# Side-chain replacements in a minibinder against a bacterial gamma-butyrobetaine hydroxylase-like domain

The target was a bacterial gamma-butyrobetaine hydroxylase-like N-terminal domain-containing protein.

Target sequence: MATPRPTEITLHQQSRRLDIAFDDGQRFELPCEYLRVFSPSAEVRGHGPGQEVLQTGQRNVEISAIEPVGVYAVKLVFSDGHDTGLYSWDYLYDLGARQVSNWKSYLARLDQAGASRDVASPSPPKGKGGCSA

Starting sequence of the 68-residue minibinder: NVPPESEMSPRQRRQYRRAKRVFERLRRAGRVPPGLDPGYYISRDGALAAFSFYDGSTLHLAILRDDD

A model of the two together, with the target as the first chain:
Amino acid sequence: MATPRPTEITLHQQSRRLDIAFDDGQRFELPCEYLRVFSPSAEVRGHGPGQEVLQTGQRNVEISAIEPVGVYAVKLVFSDGHDTGLYSWDYLYDLGARQVSNWKSYLARLDQAGASRDVASPSPPKGKGGCSA
Amino acid sequence: NVPPESEMSPRQRRQYRRAKRVFERLRRAGRVPPGLDPGYYISRDGALAAFSFYDGSTLHLAILRDDD
């Protein structure tokens, strides 16, 4: 069936939270940090499972711009300069629906790596296979 | 920035004008800071229009679709 479509996006800059309402009645409250560390950009996702790049030091990241793209997505521009993630409506809905489990997984990855939400770590090497961006 | 209205398709123009009317209703209702100009967006095929405005603490984006 058709994916739910957003009707309103509200960015709360002081609390660093993006709220999104979908036409199926679902509403999600998505922290800017969460959106940043789960950016769909190749810089973050890599080229497949096991090639994701752990994002660190993003506790206080902000979104500075929201730019509609076509009829299916927004580009989110972050305060650290990251602007390469194109967030489709499907992906935003998935991020909202899986927020608790995704966040738990992210925190476990930080713990396993000895990394921090507060201090950026040097980026690990990319996985095998180049990535065009 | 949206293209000049003279360069819009008929669908784009209808949706753009719809977005302007919706924003002006918010302005009349006191939901918009005085003197604020919104940013407008219109997709190439006209199926999506949007407007955004900043109220000093919150960026609002309203999305208007034509195909549903």
């Amino acid at each position: 069936m058709a994916t739910p479509r957003p009707t309103e996006i509200t960015l709360h800059q002081q609390s660093r939270r993006l709220d999104i309402a979908f036409d199926d009645g679902q509403r999600f409250e998505l922290p800017c940090e969460y959106l940043r560390v789960f950016s769909p950009s190749a810089e973050v996702r890599g080229h497949g499972p096991g090639q994701e790049v752990l994002q660190t030091g993003q506790r206080n990241v902000e979104i500075s711009a929201i730019e509609p793209v076509g009829v299916y997505a927004v580009k989110l521009v972050f305060s650290d300069g990251h602007d390469t993630g194109l967030y489709s409506w499907d992906y935003l809905y998935d991020l909202g629906a899986r927020q608790v489990s995704n966040w738990k997984s992210y925190l476990a990855r930080l713990d396993q790596a000895g990394a921090s939400r507060d201090v950026a770590s040097p980026s690990p090497p990319k996985g095998k296979g180049g990535c065009s961006a | 920035n949206v293209p000049p209205e003279s360069e819009m398709s008929p669908r784009q123009r209808r949706q753009y004008r719809r977005a302007k009317r919706v924003f002006e209703r918010l302005r009349r209702a006191g939901r918009v800071p005085p003197g604020l100009d919104p940013g407008y967006y219109i997709s190439r095929d006209g199926a999506l229009a949007a407007f955004s405005f900043y109220d000093g603490s919150t960026l609002h984006l309203a999305i208007l679709r034509d195909d549903d």

All structures and binding outcomes described here were computed predictions, and none was measured experimentally.

## The binder's sheet and N-terminus

Round 1 made the replacement L48→M in the binder's second strand, where leucine rested against target V71. It amounted to a downgrade in predicted binding, and the starting design remained the parent sequence. The variant could not be placed reliably on the target, so it can only be inferred that the longer, more flexible methionine fitted V71 less well.

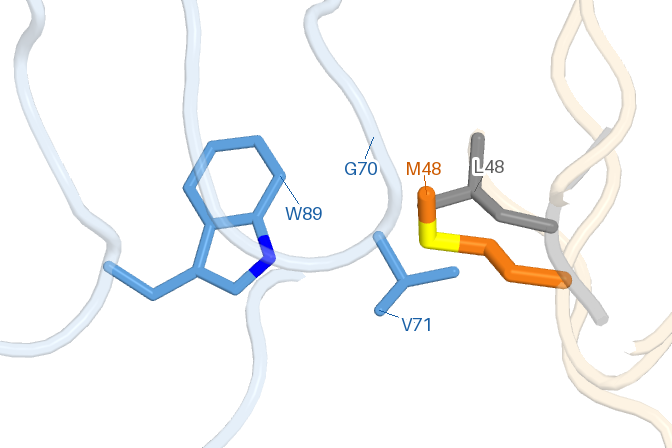
L48→M beside target G70, V71 and W89, with the old side chain in gray, the new one in orange and the target's residues in blue. Here and below, any dashes link polar atoms that lie close in one sampled model; the text goes by what most predictions agree on, which may be fewer bonds.

Round 2 tested I63→N in the third strand, where isoleucine lay against target P6, T7 and I9 and formed a backbone hydrogen bond with T7. Relative to the parent sequence, predicted binding was about the same, and isoleucine was kept. The binder adopted a different pose, in which asparagine touched and hydrogen-bonded to target R5. The tie therefore did not show that a polar residue suited the original site.

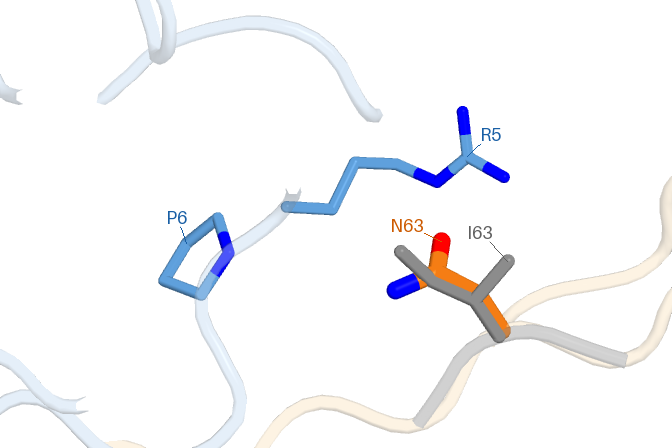
I63→N with target R5 and P6, the old binder superimposed on the new pose.

Round 3 introduced N1→Q at a loop position without any lasting target contact. Modelled binding afterward appeared unchanged, and the replacement was not retained. Glutamine likewise found no steady partner, which probably explained the indifference.

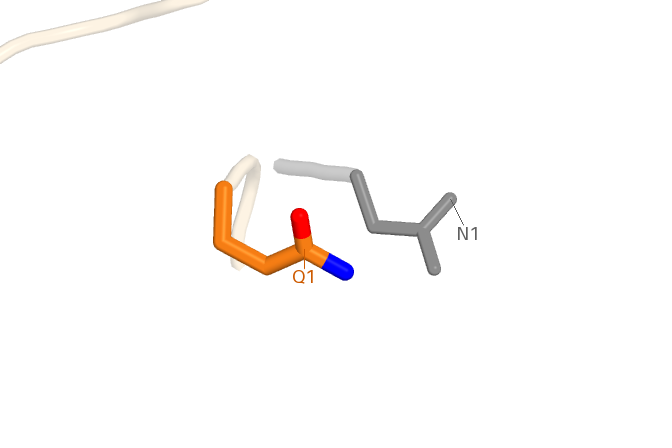
N1→Q, with the old binder superimposed on the new pose and no target residue near enough to draw.

Round 4 returned to the leucine facing target V71 with L48→A. Once alanine was introduced, the design became a far weaker binder in the prediction and was set aside. No dependable binding geometry emerged, plausibly because a methyl group could not reach the nonpolar surface that leucine had covered.

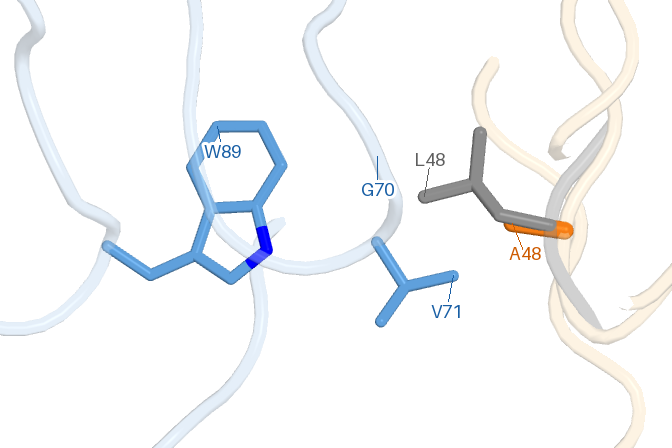
L48→A with target G70, V71 and W89, the variant superimposed on the earlier design's pose.

Round 5 tried L48→G at the same contact with target V71. With glycine, the binder's predicted hold loosened greatly, and leucine stayed. The placement was again uncertain. Glycine has no side chain to bury and tends to destabilize strands; together, the three variants suggested that this site needed both the bulk and the shape of leucine.

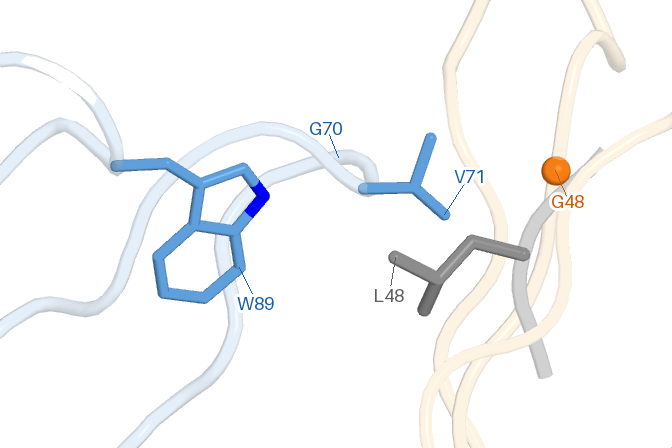
L48→G with target G70, V71 and W89.

## The paired strand and its adjoining loop

Round 6 made L61→Y in the third strand, where leucine touched target I9 and shared a backbone hydrogen bond with it. This counted as a large downgrade in predicted binding and was rejected. The complex had no well-defined arrangement, perhaps because the rigid, hydroxyl-bearing ring could not be accommodated beside the paired strands.

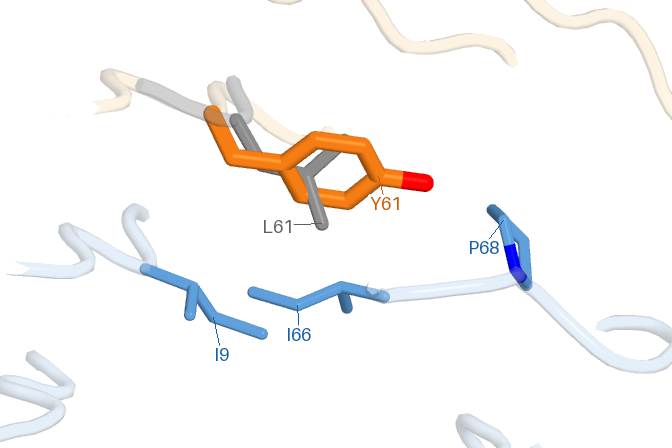
L61→Y with target I9, I66 and P68.

Round 7 replaced the same partner of target I9 through L61→M. Against the parent sequence, computed binding improved greatly, and the variant became the new parent. Methionine preserved the backbone bond and the packing with I9 while also reaching target I66 and P68. Its slender, flexible chain probably filled this hydrophobic patch more fully than leucine, without the bulk of a ring.

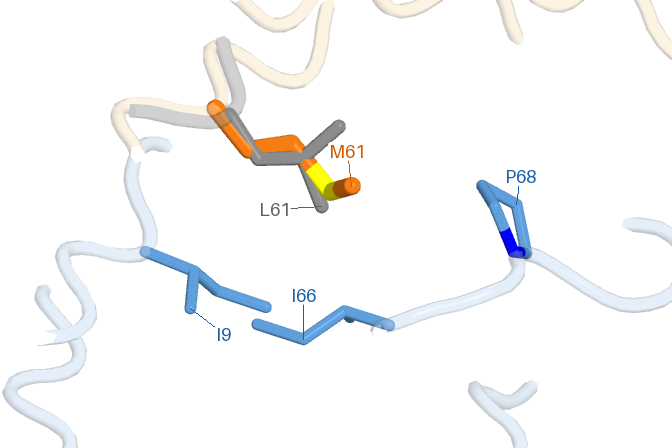
L61→M with target I9, I66 and P68.

Round 8 examined T58→Y, at a third-strand threonine that only grazed target T10, L11 and H12. Predicted binding after the replacement was much reduced, so threonine remained. Tyrosine pressed against all three residues, but the backbone hydrogen bond between binder S57 and target Q13 disappeared. The ring may have gained its contacts by prying apart the end of the strand pairing.

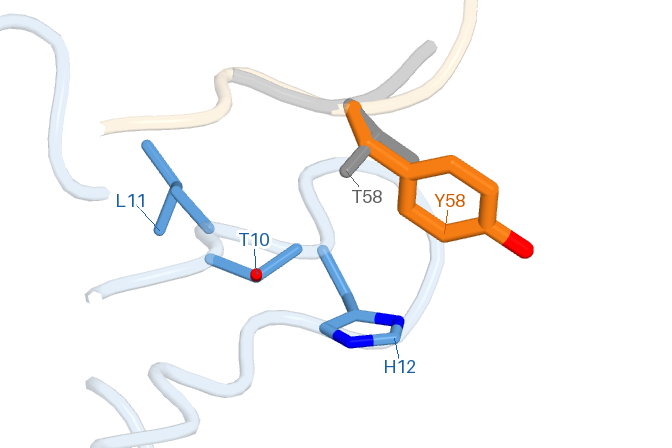
T58→Y with target T10, L11 and H12.

Round 9 introduced A62→T in the same strand, where alanine had only marginal contact with target T7. Once threonine was in place, the design became a tighter binder in the model, and the replacement was carried forward. Contact with T7 remained marginal and did not explain the gain. One possibility was that threonine favored the strand conformation more than alanine did.

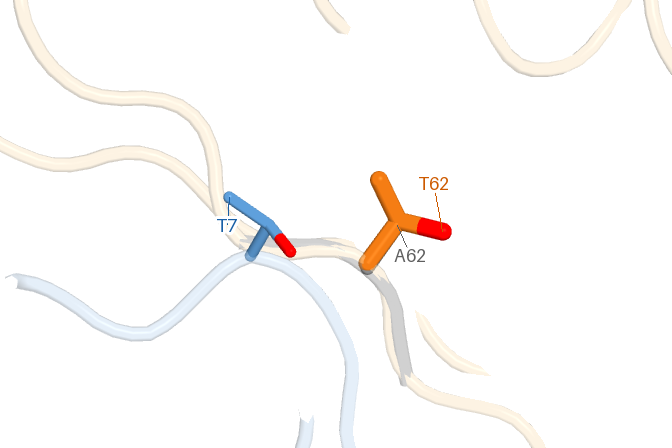
A62→T with target T7.

Round 10 tested S57→H at the loop residue whose backbone hydrogen-bonded to that of target Q13. With histidine, the predicted hold was essentially unchanged, and serine was kept. The bond survived, as was reasonable for a main-chain interaction, and binder T58 settled against target T10 without evident benefit.

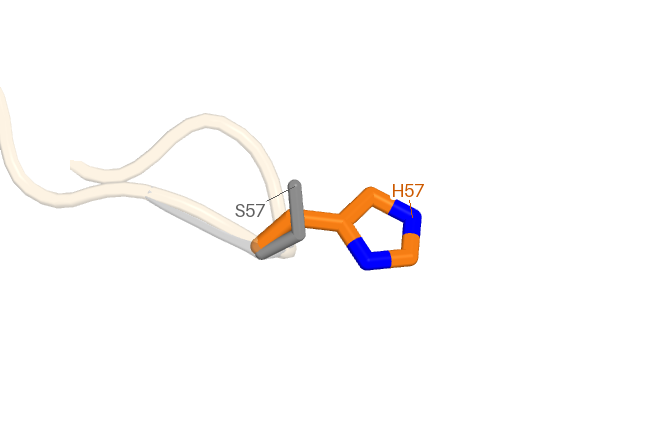
S57→H, with no target residue near enough to draw.

## Around target R5 and V71

Round 11 made R65→Q in the third strand. The arginine lay against target R5, bringing two positive charges together, and in this parent it also formed a salt bridge with target D23. The replacement was best regarded as neutral for predicted binding and was not adopted. Glutamine still touched R5, and relief of the repulsion may have offset loss of the salt bridge.

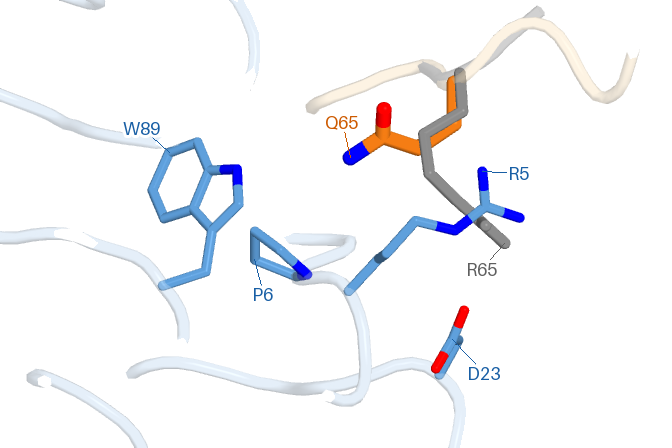
R65→Q with target R5, P6, D23 and W89.

Round 12 tried D45→I at a loop aspartate that brushed target V71. Compared with the parent sequence, modelled binding deteriorated sharply, and aspartate stayed. There was no trustworthy pose from which to read a cause. Aspartate often supports turns that branched isoleucine fits poorly, so the loop itself may have been disturbed.

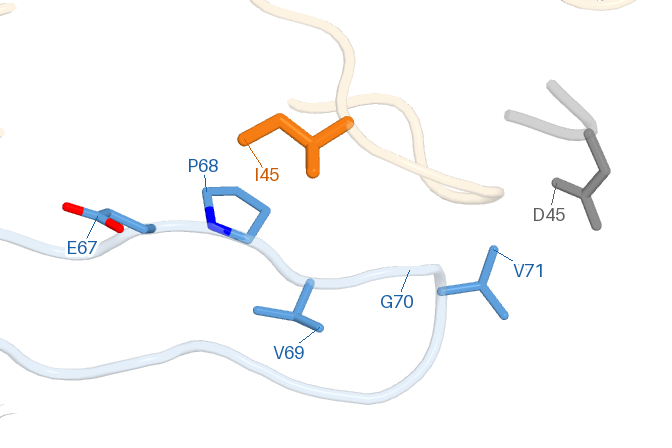
D45→I with target E67, P68, V69, G70 and V71, the variant superimposed on the earlier design's pose.

Round 13 applied R65→W to the arginine beside target R5 and D23. Binding after this replacement was predicted to improve, and W65 joined M61 and T62 in the parent sequence. Tryptophan contacted target R5, P6, V71 and W89 and hydrogen-bonded to the backbone of P6. Binder D67 regained a salt bridge to R5 seen in the starting design, while binder I63 lost a contact with W89. Because glutamine had removed the charge without benefit, the gain probably arose from the indole's broad packing and the accompanying polar contacts.

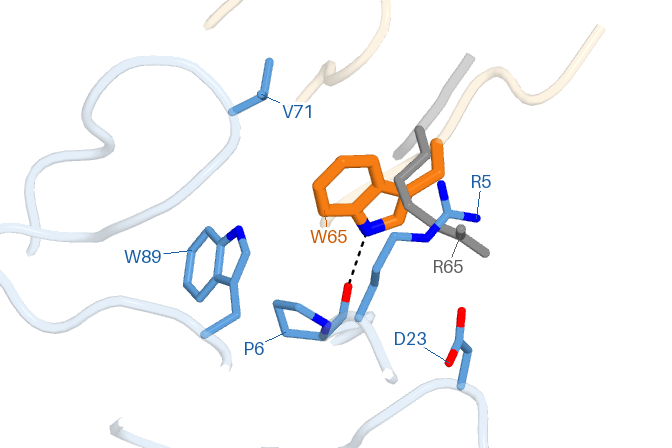
R65→W with target R5, P6, D23, V71 and W89.

## The strand center and the periphery

Round 14 tested T62→H at the threonine that scarcely reached target T7. Once histidine was introduced, the design was predicted to bind neither more tightly nor more weakly, and threonine was retained. Histidine leaned against target E8 instead. That contact may have compensated for a lower strand preference, and the position evidently tolerated more than one shape.

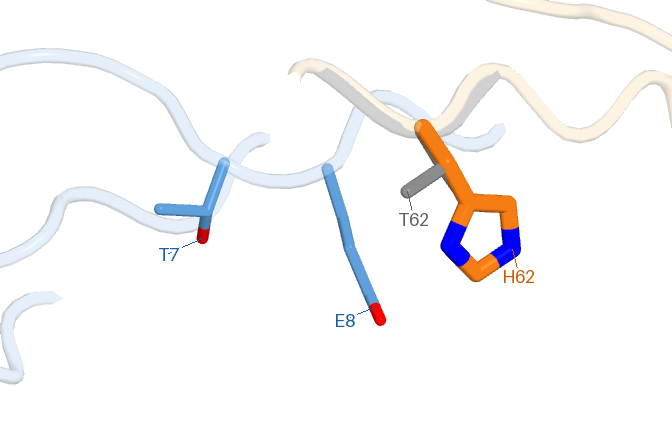
T62→H with target T7 and E8.

Round 15 made M61→H, where methionine spanned target I9, I66 and P68. With histidine, the computed hold loosened, and methionine stayed. Histidine kept the backbone pairing, touched I9 and I66, and added a hydrogen bond to the I9 backbone, but it no longer reached P68. Binder L59 also lost contact with target I66, while binder T58 gained one with target H12. The extra bond apparently did not repay the poorer hydrophobic fit.

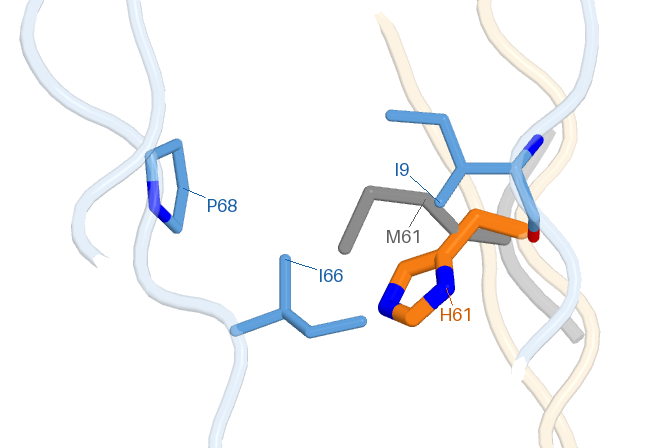
M61→H with target I9, I66 and P68.

Round 16 introduced V22→R in the binder's first helix, where valine had no persistent target contact. It proved neutral for predicted binding and was not carried forward. Arginine also made no steady contact, and binder Y54 lost its packing against target Q13 at no apparent cost.

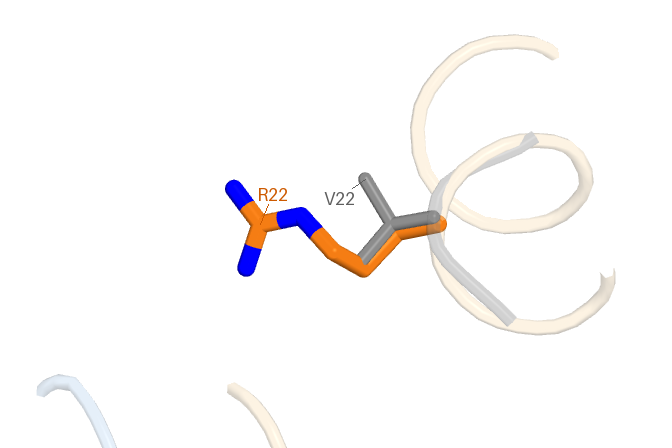
V22→R, with no target residue near enough to draw.

Round 17 examined D67→L at the loop aspartate that formed the salt bridge with target R5. Relative to the parent sequence, expected binding persisted at about the same level, and aspartate was kept. Leucine lay against R5, suggesting that nonpolar contact with the arginine could stand in for the charge pair.

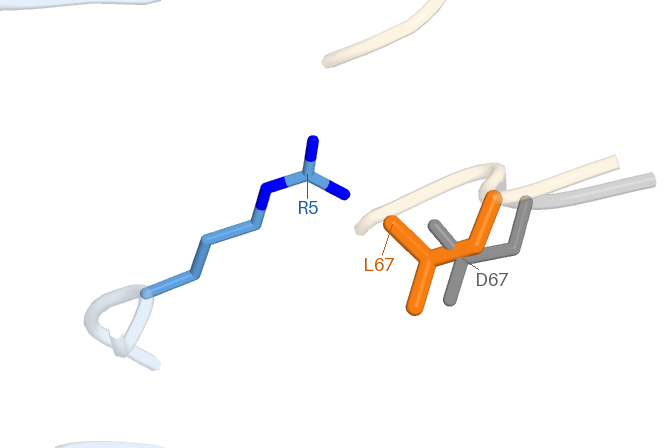
D67→L with target R5.

## The interface as a whole

The best design came from round 13 and carried L61→M + A62→T + R65→W. Its interface was modelled with confidence, and its predicted binding was far better than that of the starting design.

Final sequence: NVPPESEMSPRQRRQYRRAKRVFERLRRAGRVPPGLDPGYYISRDGALAAFSFYDGSTLHMTILWDDD

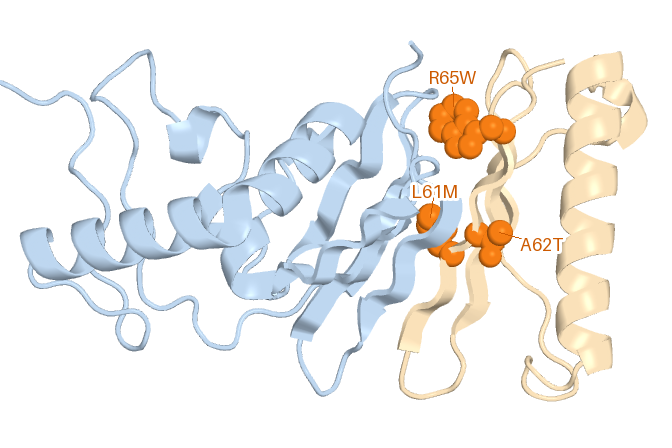
The final complex, with the target in pale blue, the binder in pale orange and the side chains that differ from the start as orange spheres.

The predictions favored a binder that paired its backbone with target Q13, L11, I9 and T7 through positions 57, 59, 61 and 63. Hydrophobic side chains reinforced this pairing, notably a flexible methionine at 61 across target I9, I66 and P68, a leucine at 48 against target V71, and a tryptophan at 65 among target R5, P6, V71 and W89. Binder L59 and I63 added nonpolar contacts, Y41 met target P68 and G70, and Y54 met target Q13, although the rounds did not establish that these four side chains were required. Threonine was preferred to alanine at 62, with histidine comparable, and position 67 accepted either aspartate or leucine.

The predictions disfavored a small residue or methionine at binder position 48, tyrosine or histidine in place of methionine at 61, tyrosine at 58 and isoleucine at 45. Larger side chains appeared most useful where they reached more of the target's nonpolar surface while leaving the backbone pairing intact.